The surface this binder covered at the outset was a patch of prolines and aliphatic side chains, fringed by mostly acidic residues, on a MerR family transcriptional regulator from Streptomyces. The binder was a 93-residue helical miniprotein that laid its second helix across the patch, with its third helix alongside. All structures and outcomes here were predicted by computation, and none was checked in the lab.

Target sequence: MTEKREYRMEELAGLAGITVRTLRFYRERKLIPPPRREGRIAWYDDHHLARLRTIAALLERGHTLNGIAELADAFDHGRDVGDLLGLGEPTEETPVRLTPEELAARFEGEVTPENLAAAMDLGYLGADGDELVHISHSLLEVSSALVREGIPLAEVLQAGARVREHADALAELFTALILRHAPEQDLHRLRPLARSVVEAELSLALDRRTRKRAGPS

Starting binder: MMKILKRLRDLAENGSDPREIVRKNAGILVIIMALLRPDYMTDDEFEEFKDLYYDLKDKLKDPNASDDEVVEAFVKAIKLLMKVAERKERQNQ

Predicted starting complex, target first:
């Protein structure tokens, strides 16, 4: 889910809910970026899938393909993950710039005044001129995925705030340990160890809860 | 900001199926509200926007509401956002 995935054209079209013919038409119109080539095989990624879903959502809202083409420049300048590779270092969260149309397409019926106010108040979204900035591509992608699975955005945001509280406590704990016992070390260099510990402990905790549910039920 | 709001108004007023256009684009108004709220929208204006938005949602669900009533509700919300957007432009000049 969080790993990079690549798709062949038929799989991409299926995931986006369009025909292969429609996908070829969009490619010929340059509404999506070109695929990565591996010999004769064209490979598409999650960036292509997101673009296709945005196109579909804008068409559903009454925009024309010509109007979407005019916005395609904004998509490229609003920058997707591929153009932000220098900002998407594995050790740092990468902010994401979004137009209002892109955000609405991603979250659809979960875009309410209360949810957007909450996302802004919690600091997940900020404004920069006429663009929204989400503080983390990873959190944006996960939030979108959880909403697609049927979890209300309000609950995703509330859970996210609680996770942030635990993450803050964990960051404080790890930072204190390093400063106390290895004060000459660069805290930034040791972040991967902290991340690995937290990831492993979360996995073990989830395993314990899975066994508990399977046992009693 | 003003460009997006004018485009949405034009789509609703000039579209062949204005109820469907409004239904599919109401969420963009919420996002524009969110962009304006932190620095340019008063608490009273936020409450007014919520009232206008949920009135619009109610009209979209009401089979007895005419297409003209739905478009009027949509345009009311747009006009509030335009007022706030003009404030933003004045404050940033």
């Amino acid at each position: 889910m969080t790993e990079k995935r690549e798709y062949r054209m038929e799989e991409l079209a299926g995931l986006a809910g369009i025909t292969v013919r429609t996908l070829r038409f969009y490619r010929e119109r340059k509404l999506i970026p070109p695929p990565r080539r591996e010999g004769r095989i064209a490979w598409y990624d999650d960036h292509h899938l997101a673009r296709l879903r945005t196109i579909a959502a804008l068409l559903e809202r009454g925009h024309t393909l010509n109007g979407i083409a005019e916005l395609a420049d904004a998509f490229d300048h609003g920058r997707d993950v591929g153009d932000l590779l220098g900002l998407g270092e594995p050790t740092e969260e990468t902010p994401v710039r979004l137009t209002p149309e892109e955000l609405a397409a991603r979250f659809e019926g979960e875009v309410t005044p209360e949810n957007l106010a909450a996302a802004m108040d919690l600091g997940y979204l900020g404004a920069d001129g006429d663009e929204l900035v989400h503080i983390s591509h990873s959190l944006l992608e996960v939030s979108s995925a959880l909403v697609r699975e049927g979890i209300p955005l309000a609950e995703v945001l509330q859970a996210g705030a609680r996770v942030r509280e635990h993450a803050d406590a964990l960051a404080e704990l790890f930072t204190a340990l390093i400063l106390r016992h290895a004060p000459e070390q660069d805290l930034h260099r040791l972040r991967p160890l902290a991340r690995s510990v937290v990831e492993a402990e979360l996995s073990l905790a989830l395993d314990r809860r899975t066994r508990k549910r399977a046992g009693p039920s | 900001m003003m460009k997006i709001l004018k485009r949405l108004r034009d789509l609703a007023e000039n579209g062949s199926d204005p109820r469907e256009i409004v239904r599919k684009n109401a969420g963009i108004l919420v996002i524009i509200m969110a962009l304006l709220r932190p620095d340019y929208m008063t608490d009273d204006e936020f409450e007014e926007f919520k009232d206008l938005y949920y009135d619009l949602k109610d009209k979209l669900k009401d089979p007895n509401a005419s297409d003209d009533e739905v478009v009027e509700a949509f345009v009311k919300a747009i006009k509030l956002l335009m007022k706030v957007a003009e404030r933003k432009e004045r404050q940033n000049q």

Mutations always refer to the binder. Each round was built on the baseline, meaning the best design up to that point, and compared with it.

Round 1 made M1I/R37L. Met1 had rested against the target's Asp130, with a backbone hydrogen bond between them, while Arg37 in helix 2 touched target Ala117 and formed a salt bridge with Asp121. The variant scored far below the baseline and could not be placed reliably on the target. Leucine cannot pair with a carboxylate, which may have mattered, though the effects of the mutations could not be separated.

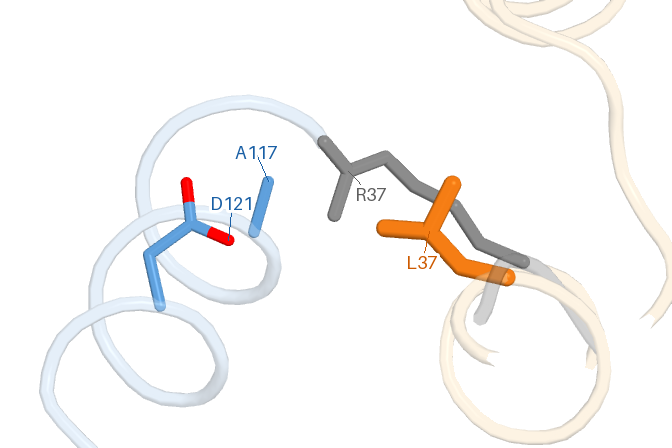
R37L is shown near target Ala117 and Asp121, with the old side chain in gray, the new one in orange and target residues in blue. Dashes in these pictures mark polar contacts in a single prediction; a bond that most other predictions lack is treated as absent in the text.

Round 2 combined R7N/I28D/R37Y. Arg7 in helix 1 had only grazed target Gly67, Ile28 in helix 2 had brushed target Pro100, Glu101 and Ala104, and Arg37 had held its salt bridge. The calculation strongly disfavored this set, leaving the binding mode uncertain. Besides removing the charge at 37, it put an aspartate near a target glutamate, a possible source of repulsion.

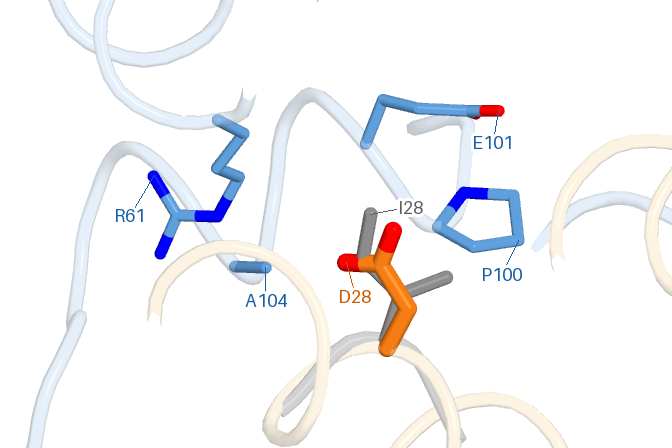
I28D is overlaid on the earlier design's pose, beside target Arg61, Pro100, Glu101 and Ala104.

Round 3 tried I31L/L35F/Y54F. In helix 2, Ile31 had nestled among the target's Pro100, Leu103, Ala104, Val111, Leu116 and Leu132, and Leu35 against its Ala127, Asp130 and Leu132. Tyr54 in helix 3 had hydrogen-bonded to target Glu114. The result was a large predicted loss, with no trustworthy complex to inspect. All the replacements were hydrophobic, so altered shape or the missing tyrosine hydroxyl could have been responsible.

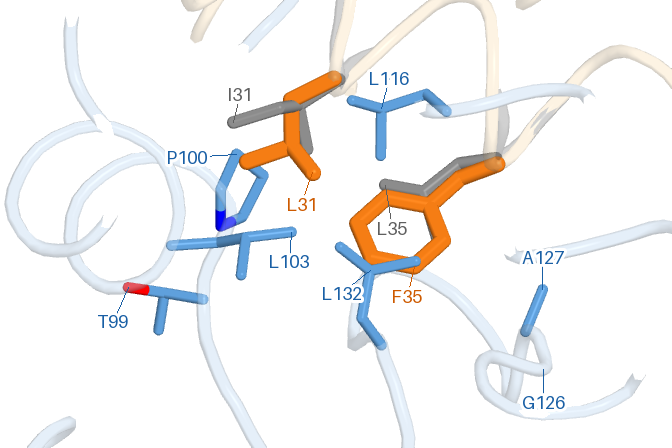
I31L and L35F are laid onto the earlier pose, among target residues including Pro100, Leu103, Leu116, Ala127 and Leu132.

In round 4, V30M/R37K changed Arg37 along with the helix 2 valine that sat against target Val111, Thr112, Pro113 and Leu116. This design was predicted to bind much more weakly, and its placement was unresolved. Methionine may have been too long for the valine's niche, or lysine a poor substitute for arginine despite its charge.

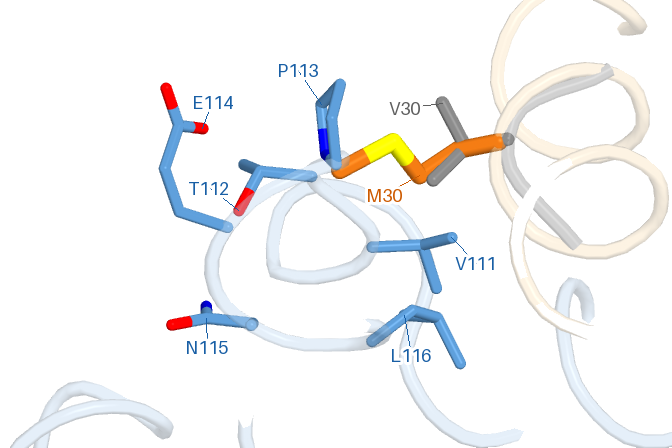
V30M is superimposed on the earlier pose, next to the target stretch from Val111 to Leu116.

Round 5, R7N/L35Y/R37K, replaced the peripheral Arg7, the Leu35 that lay by target Ala127 and Leu132, and the salt-bridging Arg37. It scored far below the baseline, and no dependable contacts emerged. A bulky tyrosine might have crowded the leucine's site, although R37K was again a suspect.

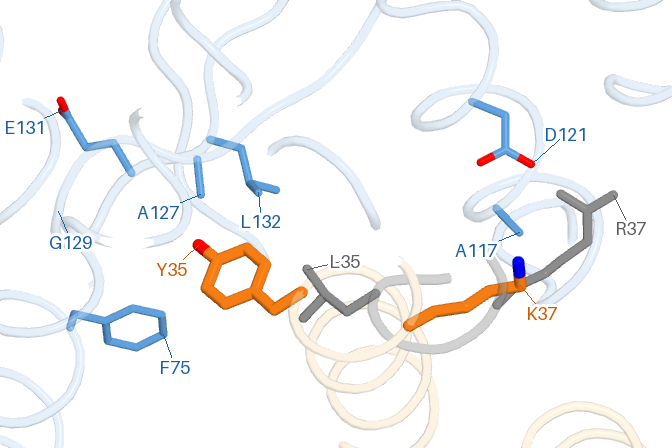
L35Y and R37K appear with target residues including Ala117, Asp121, Ala127 and Leu132.

Round 6 used M1H/R37S/Y54L, altering the binder's partners for target Asp130, Asp121 and Glu114, respectively. A large predicted loss followed, without a credible bound arrangement. Serine could not supply the salt bridge, nor leucine the side-chain hydrogen bond, so a poorer match to the acidic fringe seemed plausible.

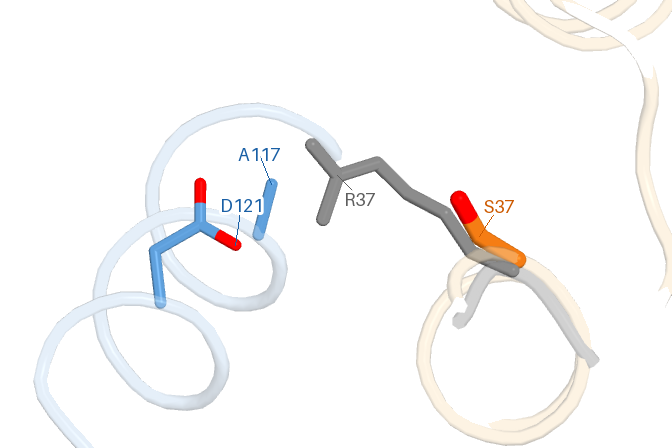
R37S is mapped onto the earlier pose, with target Ala117 and Asp121.

Round 7 paired V30I/Y54I, at positions that had met the target's Val111 to Pro113 and Leu116, and its Glu114, respectively. The pair was heavily disfavored by the calculation, which did not settle on a binding mode. Arg37 was intact this time, suggesting that at least one of these other positions was also sensitive.

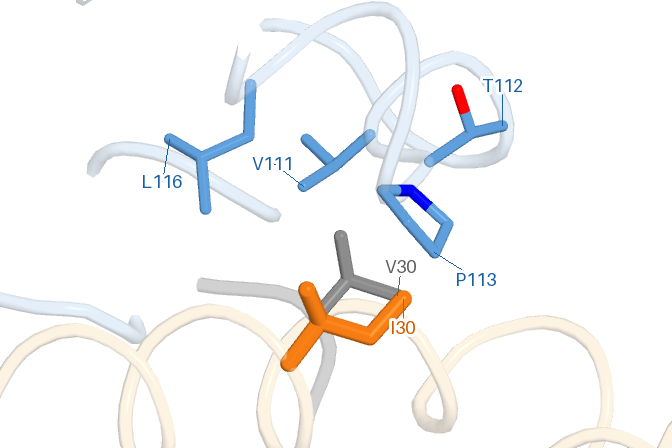
V30I is shown against target Val111, Thr112, Pro113 and Leu116.

Round 8 brought K24M/I32M/Y53V. In helix 2, Lys24 had made a salt bridge with target Glu60 and a backbone hydrogen bond with Arg61, whereas Ile32 had no consistent partner. Tyr53 in helix 3 had leaned on target Pro113. The variant was predicted to bind far more weakly, and its interface could not be defined. Losing the charge pair or the aromatic ring against proline might explain that.

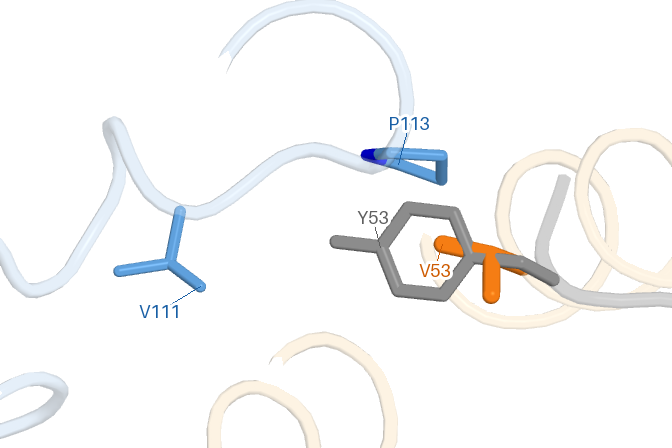
Y53V is drawn beside target Val111 and Pro113.

Round 9 made the single mutation I4T in helix 1, where isoleucine had no persistent contact with the target. It scored above the starting design and became the baseline. Threonine made no persistent contact either, so the contacts did not explain the gain.

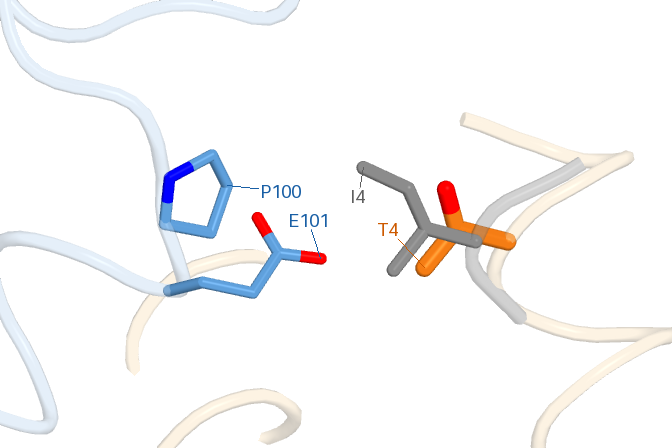
I4T is shown with target Pro100 and Glu101.

Round 10 added M1L/G27F to the Thr4 design. Met1 had kept its backbone hydrogen bond to target Asp130, and Gly27 in helix 2 had scarcely reached target Val111. The calculation favored the pair, and both were carried forward. Leu1 lay against Asp130 without the hydrogen bond, while Phe27 reached target Pro100 and Ala104. Elsewhere, binder Leu35 picked up target Glu131, and binder Ile28 lost touch with target Glu101. Extra nonpolar contact from the ring may have helped, but this round alone could not assign credit.

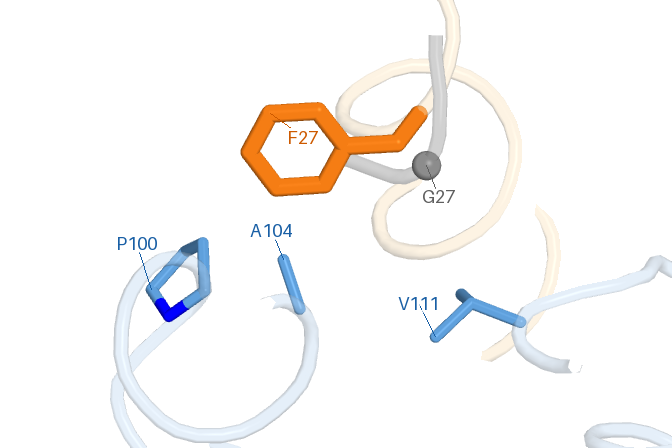
G27F appears alongside target Pro100, Ala104 and Val111.

Round 11 tested K50L, at a helix 3 lysine that had lain across target Pro113 and Glu114. The predicted loss was large, and the binder's position became uncertain. In this arrangement, a positive charge near Glu114 may have been useful even without a salt bridge.

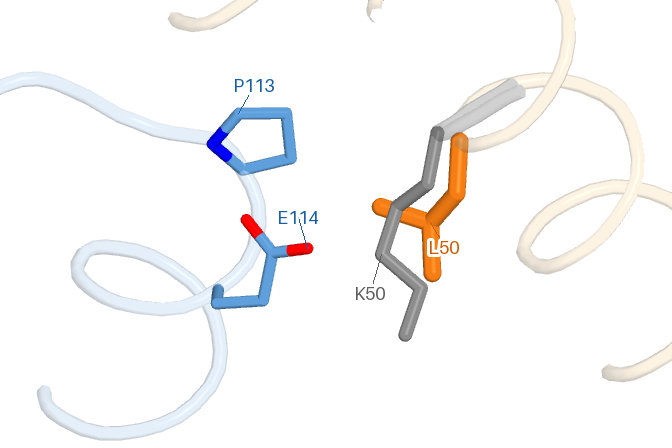
K50L is shown next to target Pro113 and Glu114.

Round 12, L1M, put methionine back in place of the leucine touching target Asp130. It scored below the baseline. Met1 contacted Asp130 and regained the backbone hydrogen bond, so the contacts offered no clear reason. The comparison did suggest that Leu1 had contributed in round 10, and it stayed.

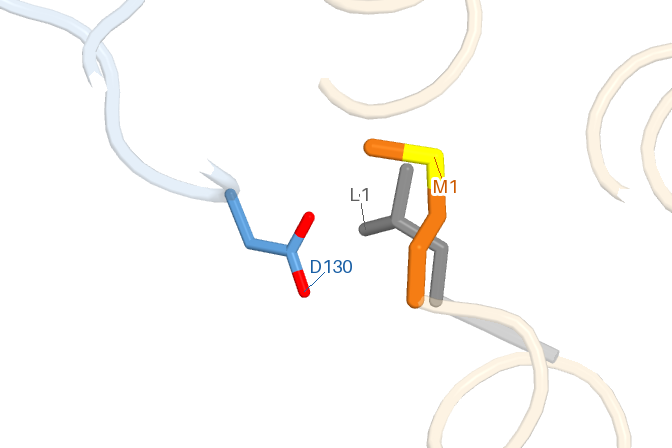
L1M is drawn with target Asp130.

Round 13 made K50M, again at the lysine over target Pro113 and Glu114. This variant was predicted to bind much more weakly and lacked a reliable docking geometry. Methionine roughly preserves lysine's length and flexibility, which pointed toward charge as the missing feature in this baseline.

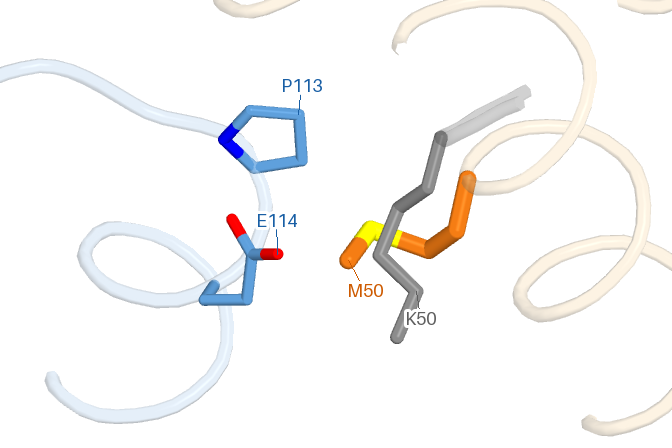
K50M appears beside target Pro113 and Glu114.

Round 14 isolated R37K, at the arginine contacting target Ala117 and Asp121. It was strongly disfavored by the calculation. Lysine nevertheless retained both the Ala117 contact and the salt bridge, leaving the loss unexplained by contacts alone. Arginine's longer reach and broad, flat guanidinium group may have given better hydrogen-bond geometry.

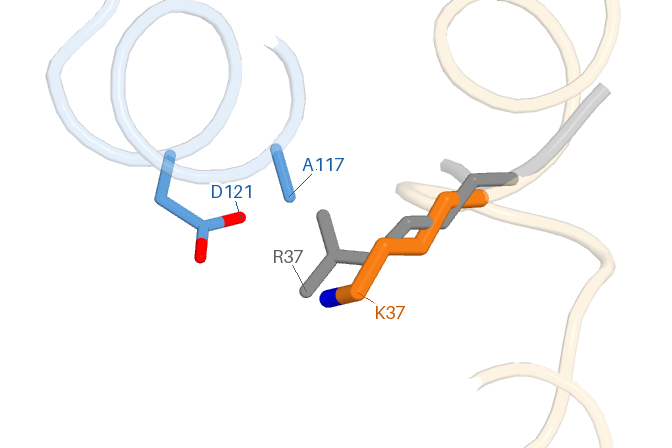
R37K is shown with target Ala117 and Asp121.

Round 15 combined F27G/K50L/K57E. Phe27 had rested on target Pro100 and Ala104, Lys50 on target Pro113 and Glu114, and Lys57 in helix 3 had no regular partner. The combination was a predicted gain and became the baseline.

The binder shifted on the target. Leu50 touched target Pro113, while Gly27 only skimmed target Ala104 and Val111, and Glu57 target Thr112. Binder Thr4 gained a hydrogen bond and Arg7 a salt bridge to target Glu101, and binder Arg23 paired with target Glu108. Binder Met33, Leu35 and Arg37 let go of target Pro113, Glu131 and Ala117, respectively, with Arg37 now engaging target Phe75 and Asp76. K50L had been a large predicted loss alone, so its effect apparently depended on its companions. Perhaps the shifted arrangement gave leucine more suitable surroundings, but no single mutation could be credited.

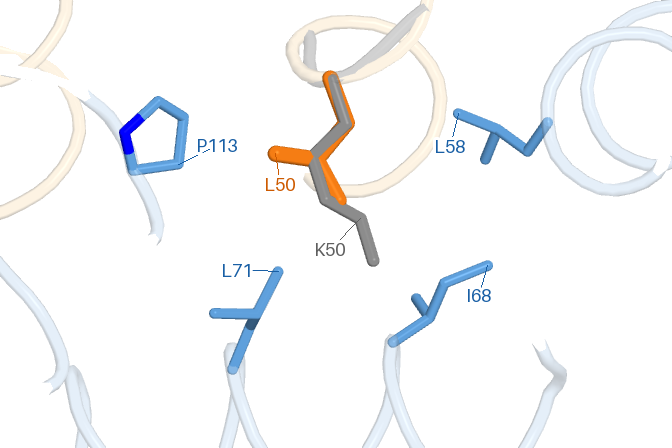
K50L is shown with the old binder laid onto the new pose, near target Leu58, Ile68, Leu71 and Pro113.

Round 16 applied L1Y/A34L/D55W. Leu1 had touched target Asp130, Ala34 in helix 2 had sat against target Phe75 and Leu116, and Asp55 in helix 3 had formed a salt bridge with target Arg61. The variant scored far below the baseline. Tyr1 added a hydrogen bond to Asp130 and Leu34 reached target Met120, but Trp55 merely brushed target Arg53. Binder Arg7, Val30 and Ile32 also lost their respective contacts with target Glu101, Val111 and Pro100. The broken salt bridges, or wedging by the larger residue at 34, may have outweighed the additions.

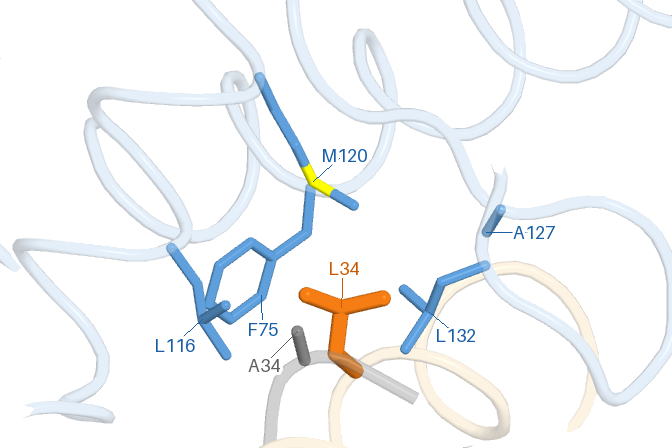
A34L is drawn among target Phe75, Leu116, Met120, Ala127 and Leu132.

Round 17 made R37A/D44P/Y54F. Arg37 had engaged target Phe75 and Asp76, and Asp44 in helix 3 had paired with target Arg51. Tyr54 had lain among the target's Leu58, Arg61, His63, Pro113 and Glu114, with a backbone hydrogen bond to Arg61 and a hydrogen bond to Glu114. The outcome was a large predicted loss, with no convincing complex. Each mutation removed a polar group used at the interface, and proline may also have disturbed the helix.

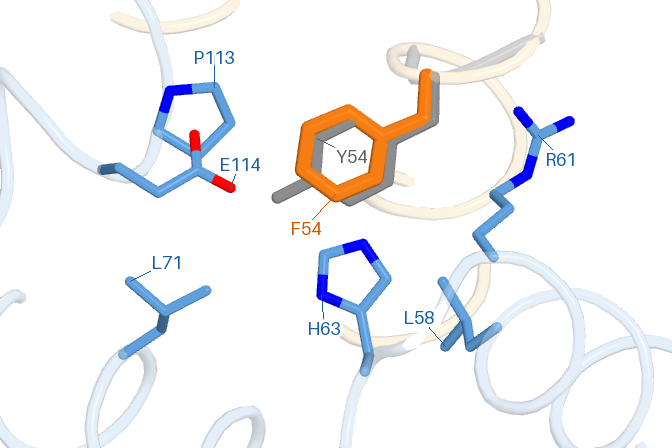
Y54F is overlaid on the earlier pose, with target Leu58, Arg61, His63, Leu71, Pro113 and Glu114.

The best design overall came from round 15. It carried M1L/I4T/K50L/K57E and scored far above the start.

Final binder: LMKTLKRLRDLAENGSDPREIVRKNAGILVIIMALLRPDYMTDDEFEEFLDLYYDLEDKLKDPNASDDEVVEAFVKAIKLLMKVAERKERQNQ

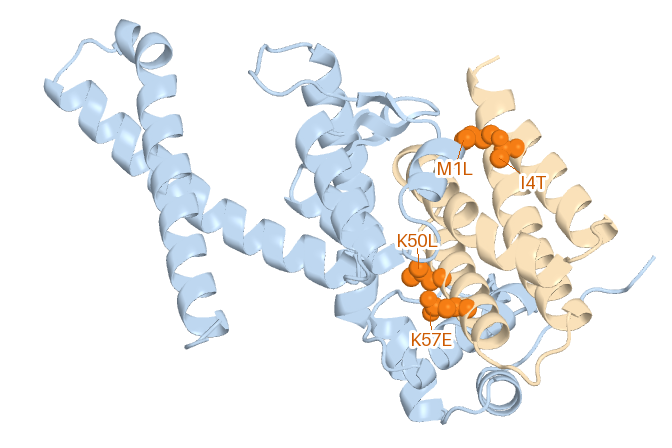
The whole final complex is shown with the target in pale blue, the binder in pale orange and the side chains that differ from the start as orange spheres.

For this target, the predictions favored a compact hydrophobic face on binder helix 2. Val30, Ile31, Ala34 and Leu35 covered the target surface around Pro100, Val111, Leu116 and Leu132. Variants that enlarged or reshaped these residues were disfavored, although each carried other mutations. Helix 3 extended the nonpolar contact, with Phe46 on target Leu71, Ala72 and Phe75, and Leu50 and Tyr53 on target Pro113. Binder Tyr54 supplied both a ring and a hydrogen bond to target Glu114, and every combination replacing it was a predicted loss.

Around that core, the best model used complementary charges: binder Arg7, Arg23, Arg37 and Lys88 met target Glu101, Glu108, Asp76 and Asp130, while binder Asp39, Asp44, Glu47, Asp55 and Asp58 faced the target's Arg79, Arg51 and Arg61. Single mutations supported arginine over lysine at 37, leucine over methionine at 1, and threonine over isoleucine at 4. The predictions argued against crowding the core, trading charge pairs for bulk, or making position 50 hydrophobic by itself, since leucine there was favored only together with Gly27 and Glu57.